# Shaping a nanobody against the BTB domain of BTB and MATH domain-containing protein 40

The target is the BTB domain of BTB and MATH domain-containing protein 40 from Caenorhabditis elegans.

Target sequence: TDMTIVAGPLDGEREQFRVHAYKLRAHSDVFQMMLSHTEMRENQEKRIEILDFSPTSVRAMVEFIYAGVIKSDI

The binder is a 124-residue nanobody, numbered sequentially like the target.

Starting sequence: QVQLQESGGGLVQPGGSLRLSCAASGRSISSDILGWFRQAPGKGREFVASINTRDGSTDYTDSVKGRFTISRDNAKNTMYLQMNNLKPEDTATYYCARALWIVDLRDLRGYGHWGQGTQVTVSS

Computed backbone of the complex, before any changes:
């Protein structure tokens, strides 16, 4: 892992997810666009704060990116 | 959803001062990251300052450090930008916005709920 997602509002429950930047970029044009300038302009913390979504929603997204399926058939 | 409205812009001579306000409605801003951006005619929108309203921490673009002060009053649900020693280069439309996604606090792409802007003109 080379990056941390911090999810949740500042005054609520917040969770951290250790992720790989290349997986985020591969699965989302939004992440690819948002991460490109950070790599070019800064030698800083590799971190994304997502303030407008719950940790539960962000966890589901990360699990989808990594495992492909959140839920399997019975 | 939050709605943001800027006010306090105007015409001022070089060296003068203005105080901008960003009034929020629809939700409390007491635990948000808010920012001021500005756009001069023919140019892109650029970062001016940000504040974490929960802990009060701030960030400023270099050209305004020492002259501009961002602050908030959580009880009034309002953020402010005190602009001192204004220069012609500060002429722009000033916008406030709320951070939704942060990779870089100075990157406008992570902000939303933009206000409509207030004009600041610094001219002799």
């Amino acid at each position: 892992t080379d990056m941390t997602i911090v999810a949740g509002p500042l005054d609520g429950e917040r969770e951290q997810f250790r992720v790989h930047a290349y997986k985020l970029r591969a699965h989302s044009d939004v992440f690819q666009m948002m991460l490109s300038h950070t790599e070019m302009r800064e030698n800083q913390e590799k971190r994304i704060e997502i303030l407008d979504f719950s940790p539960t929603s962000v966890r589901a997204m990360v699990e989808f990116i990594y495992a492909g399926v959140i839920k399997s058939d019975i | 959803q939050v709605q943001l409205q800027e006010s306090g812009g105007g015409l001022v001579q070089p060296g003068g001062s203005l105080r901008l306000s960003c009034a929020a409605s629809g939700r409390s801003i007491s635990s948000d990251i808010l920012g001021w951006f500005r756009q001069a005619p023919g140019k892109g929108r650029e970062f001016v300052a940000s504040i974490n309203t929960r802990d009060g921490s701030t960030d400023y673009t270099d050209s305004v450090k020492g002259r501009f002060t961002i602050s908030r009053d959580n009880a009034k649900n309002t953020m402010y930008l005190q602009m001192n020693n204004l220069k012609p280069e500060d002429t722009a439309t000033y916008y406030c916005a709320r951070a939704l996604w942060i990779v870089d606090l100075r990157d406008l792409r992570g902000y939303g709920h933009w206000g409509q802007g207030t004009q600041v003109t610094v001219s002799s």

The target site includes a helix (M33, M34, L35), a strand (R47 to I50) and loop residues L10, D11, S36, H37, E39, R41, L51 and D52. Structures and outcomes are computed rather than measured, with each effect judged by comparing predicted interfaces. Every mutant is built on the current lead, initially the starting design, which has no reliable docking position.

## 1. What do S31→M in CDR1 and V103→W in CDR3 do?

The mutant ranks lower than the starting design. Both replacements add hydrophobic bulk, but neither design docks convincingly, so no contact explains the difference.

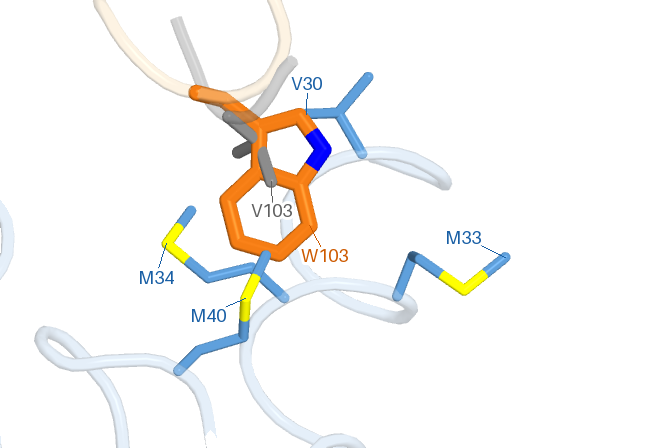
V103→W near target V30, M33, M34 and M40, with the old binder laid onto the new pose (old side chain gray, new one orange, target residues blue). Here and below, any dashes link polar atoms that lie close in one sampled model; the text follows the consensus of the predictions, so the two can differ.

## 2. How does N52→V in CDR2 fare?

The calculation disfavors it. A polar amide gives way to a branched hydrocarbon, but with the binder's placement uncertain before and after, the cause is unknown.

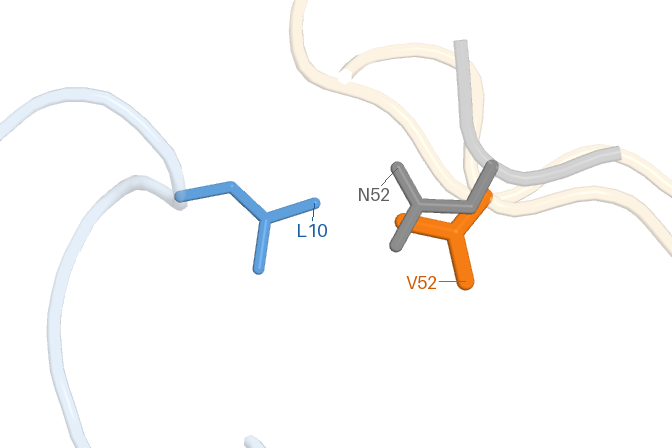
N52→V beside target L10.

## 3. What follows from D32→M in CDR1 with L100→K in CDR3?

The modelled interface improves, and this mutant becomes the current lead. A defined pose appears, in which binder M32 grazes target L10. Binder K100 forms backbone-to-backbone hydrogen bonds with target L51 and D52 and rests against D52, a plausible neighbor for a positive side chain. This comparison alone cannot divide the credit.

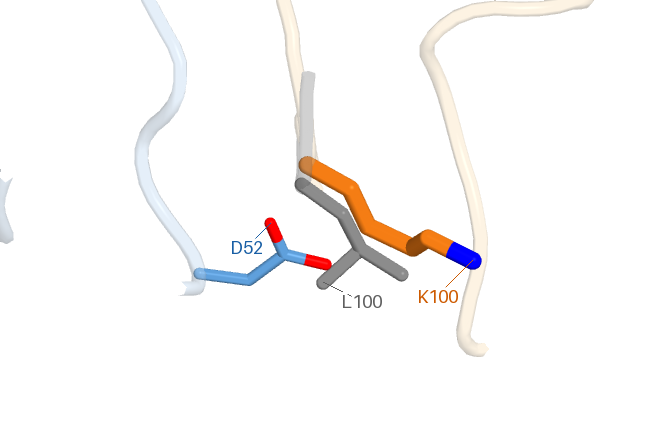
L100→K beside target D52.

## 4. What happens with W101→F and D107→S, both in CDR3?

This mutant scores far below the current lead. Binder W101 lies against target M33 and M34, while D107 only brushes target H37; afterwards the pose is uncertain. A smaller ring may cover the methionines less well, though the two replacements are not separated.

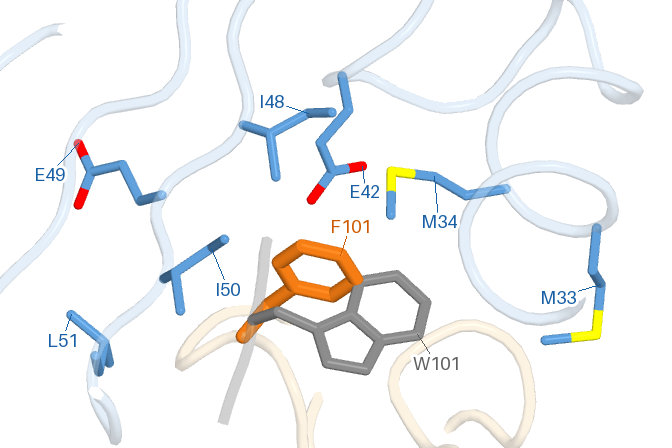
W101→F with target M33, M34 and I48 to L51.

## 5. What is the effect of S31→E in CDR1?

It is expected to be a much weaker binder. Binder S31 sits against target D11, and with glutamate the docking is no longer dependable. A longer, negative side chain could both crowd and repel that aspartate.

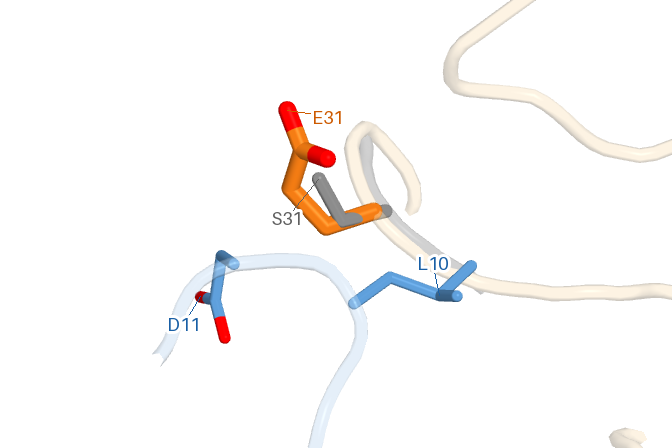
S31→E beside target L10 and D11.

## 6. How do R54→I in CDR2 and D107→Y in CDR3 compare?

The pair ranks far lower, and the pose becomes doubtful. Binder R54 donates a hydrogen bond to the backbone of target L10, which an isoleucine side chain cannot do. Tyrosine also adds bulk where D107 skims target H37, so either change could be responsible.

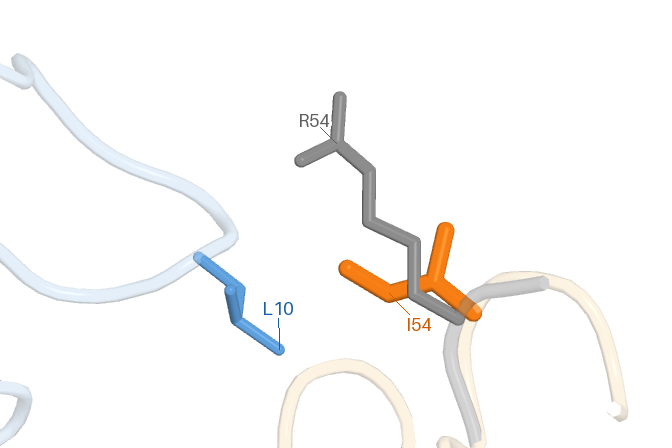
R54→I near target L10, with the mutant laid onto the earlier pose.

## 7. What comes of D107→E and R109→G in CDR3?

The modelled interface deteriorates sharply, leaving no trustworthy pose. Binder R109 hydrogen-bonds to target S36 and the backbone of M33, and leans on H37. Glycine has no side chain to do this, making it a likelier cause than lengthening the peripheral D107, although neither is tested alone.

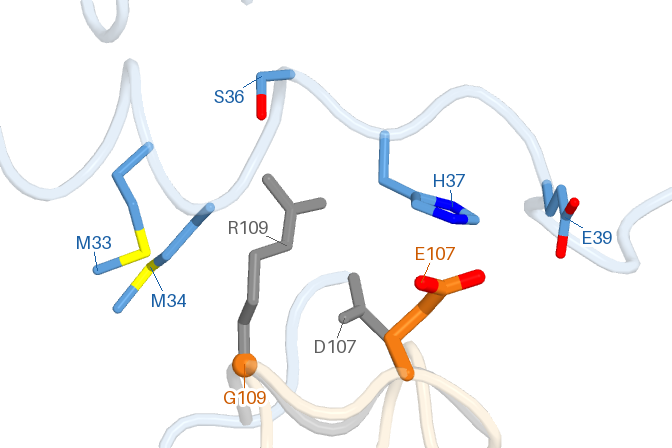
R109→G and D107→E near target M33, S36 and H37, with the mutant laid onto the earlier pose.

## 8. What does the reversion K100→L in CDR3 do?

It scores below the current lead. The pose that joins binder K100 to target L51 and D52 is no longer clearly predicted. Since binder M32 remains, D32→M alone does not account for the gain in mutant 3, and the lysine evidently contributes.

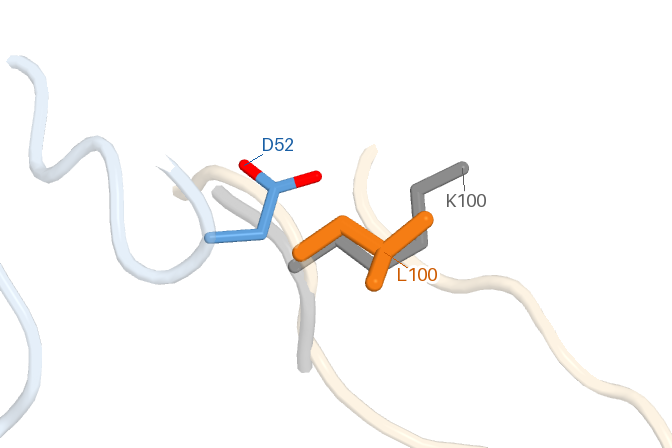
K100→L beside target D52.

## 9. How do W101→Y and I102→L in CDR3 fare?

They are strongly disfavored, and no settled pose remains. In the current lead, binder W101 covers target M33 and M34, while I102 pairs its backbone with target E49 and touches L51. Tyrosine is smaller than tryptophan, and leucine generally favors a strand conformation less than isoleucine; either difference might matter.

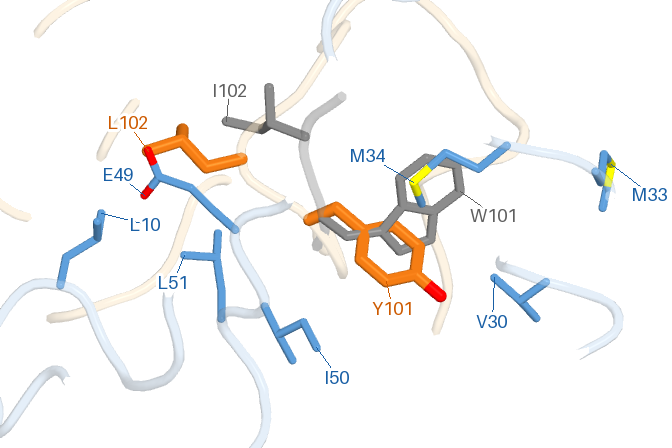
W101→Y and I102→L with target M33, M34, E49 and L51.

## 10. What about S31→T in CDR1?

This mutant ranks lower. The contact of binder S31 with target D11 gives way to an uncertain placement. Threonine keeps the hydroxyl and adds only a methyl group, which suggests that space here is tight.

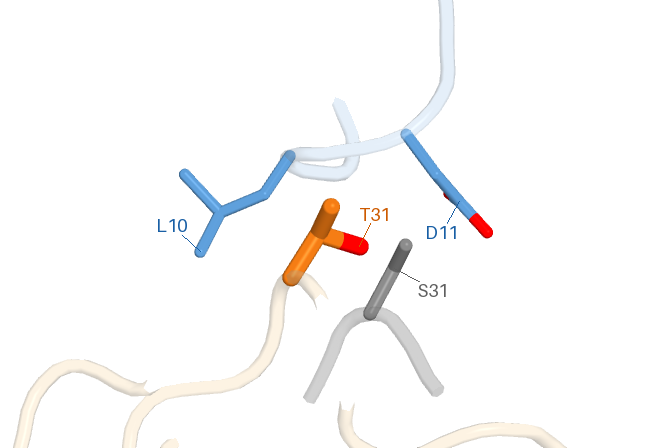
S31→T beside target L10 and D11.

## 11. What results from S31→D with I33→V in CDR1?

The prediction is a weaker binder, without a dependable pose. Binder S31 touches target D11, and I33 touches target L10. Aspartate would put two negative charges together, and valine offers leucine less hydrophobic surface, but their separate effects are unknown.

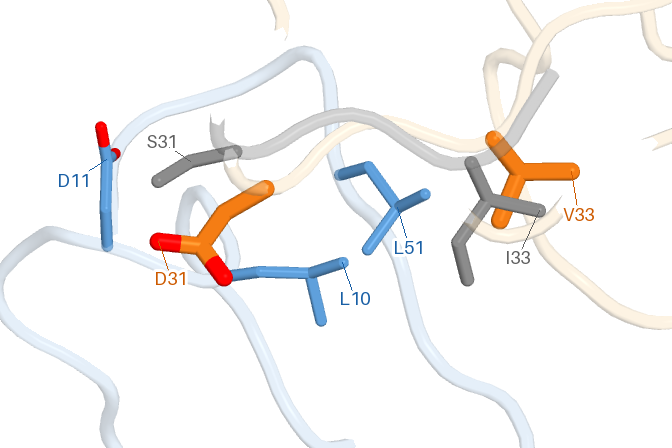
S31→D and I33→V with target L10, D11 and L51.

## 12. Where do I102→L and D107→R in CDR3 rank?

They fall far below the current lead, and the docking becomes unreliable. Binder I102 normally lies along target E49 and L51, while D107, whose charge is now reversed, has only a slight contact with H37. Both mutants containing I102→L lose heavily, which casts suspicion on it without isolating it.

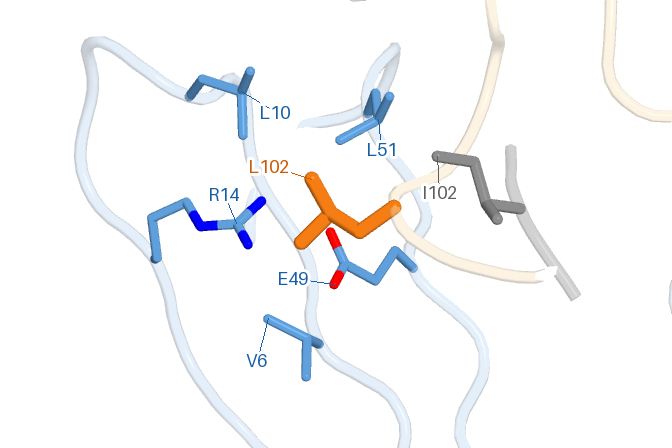
I102→L near target E49 and L51, with the mutant laid onto the earlier pose.

## 13. What does L105→I in CDR3 do?

It is expected to be a much stronger binder and becomes the current lead. Neither residue at binder position 105 touches the target consistently, but binder R109 gains a packing contact with target M33. Branching closer to the backbone may steady the loop, though the contacts do little to explain so large a gain.

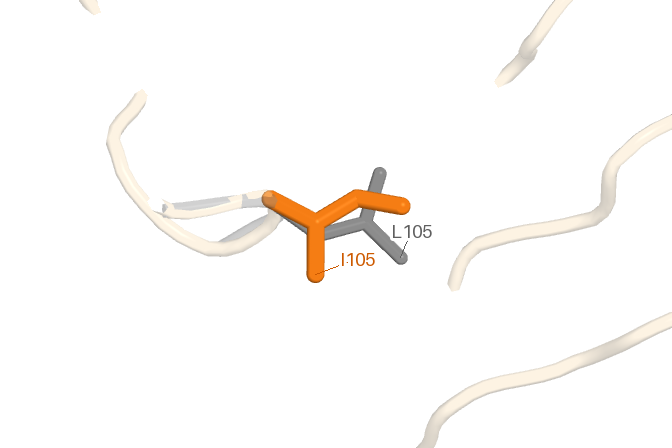
L105→I, with no target residue close enough to be drawn.

## 14. How does K100→L in CDR3 fare alongside I105?

The modelled interface deteriorates greatly, although a pose survives. Binder L100 still touches target D52 and keeps the backbone bond to L51, but loses the one to D52. Binder W101 shifts from target M33 toward V30, F31 and I50, and R109 loses its packing against M33 and its hydrogen bond to S36. Lysine thus appears to help position the whole loop.

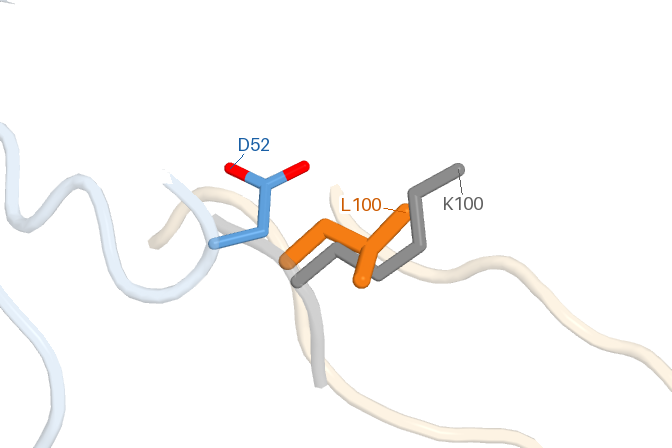
K100→L next to target D52.

## 15. What follows from S31→A and I33→T in CDR1?

The calculation favors this mutant, which becomes the current lead. Binder A31 contacts both target L10 and D11, where serine reached only D11. Binder T33 merely grazes L10, against which isoleucine sat more fully. Smaller side chains may let CDR1 settle differently against this loop, but neither replacement can be credited alone.

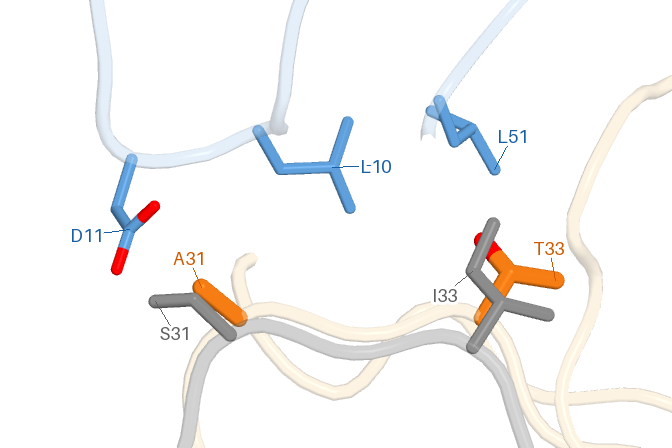
S31→A and I33→T with target L10, D11 and L51.

## 16. What is the effect of A31→W in CDR1 and R109→Q in CDR3?

The mutant scores far below the current lead and cannot be placed with confidence. Tryptophan may be too large for the spot where binder A31 meets target L10 and D11. Glutamine, shorter and uncharged, may also miss the bonds that binder R109 makes to the backbone of target M33 and S36.

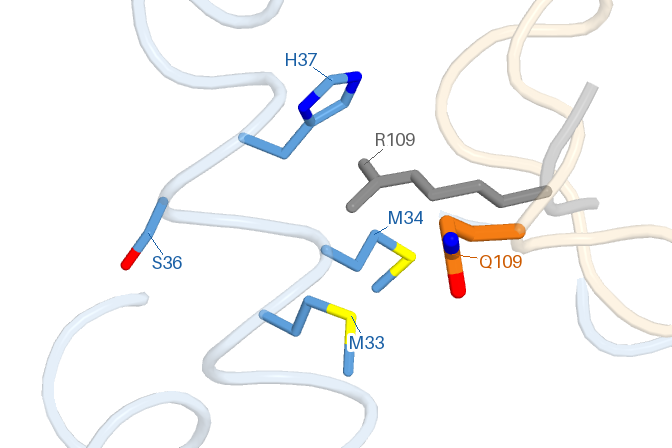
R109→Q with target M33, M34, S36 and H37.

## 17. How do D107→P and R109→Y in CDR3 compare?

This mutant ranks far lower, with an unresolved pose. Binder D107 now has no persistent target contact, but proline could distort its loop. Tyrosine is unlikely to reproduce the hydrogen bonds from binder R109 to target M33 and S36. The two effects cannot be told apart.

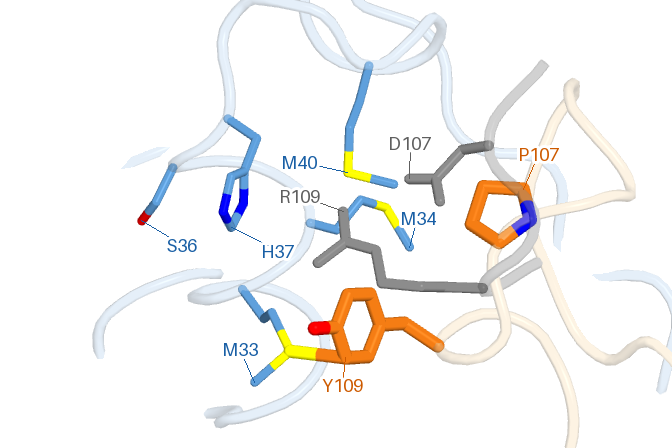
R109→Y and D107→P with target M33, S36 and H37.

## What does this target want from a binder?

The best design is mutant 15, carrying S31→A, D32→M, I33→T, L100→K and L105→I. It ranks far higher than the start, and its predicted interface is moderately confident.

Final sequence: QVQLQESGGGLVQPGGSLRLSCAASGRSISAMTLGWFRQAPGKGREFVASINTRDGSTDYTDSVKGRFTISRDNAKNTMYLQMNNLKPEDTATYYCARAKWIVDIRDLRGYGHWGQGTQVTVSS

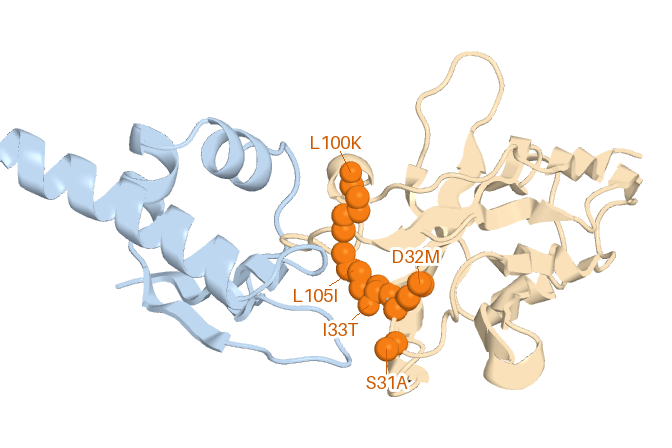
The final complex, with the target pale blue, the binder pale orange and side chains that differ from the start as orange spheres.

The predictions favor a CDR3 that pairs its backbone with the target, through binder K100 at target L51 and D52 and binder I102 at target E49. Hydrophobic side chains cover the neighboring surface: binder W101 on target M33 and M34, and V103 on target M34, L35 and I48. The clearest preferences over leucine are lysine at binder position 100 and isoleucine at 105, the latter apparently acting indirectly.

Around this core, binder R109 and R54 donate hydrogen bonds to the target backbone, at M33 and S36 and at L10 respectively. Binder D59 forms a salt bridge with target R41, while binder R106 lies near that same positive charge; neither position is varied. Binder position 31 appears to need a very small side chain beside target L10 and D11.

The calculations argue against bulk or negative charge at binder position 31. They also disfavor every mutant that replaces binder R54, W101, I102, D107 or R109, though these changes always come in pairs, so each residue's importance remains an inference.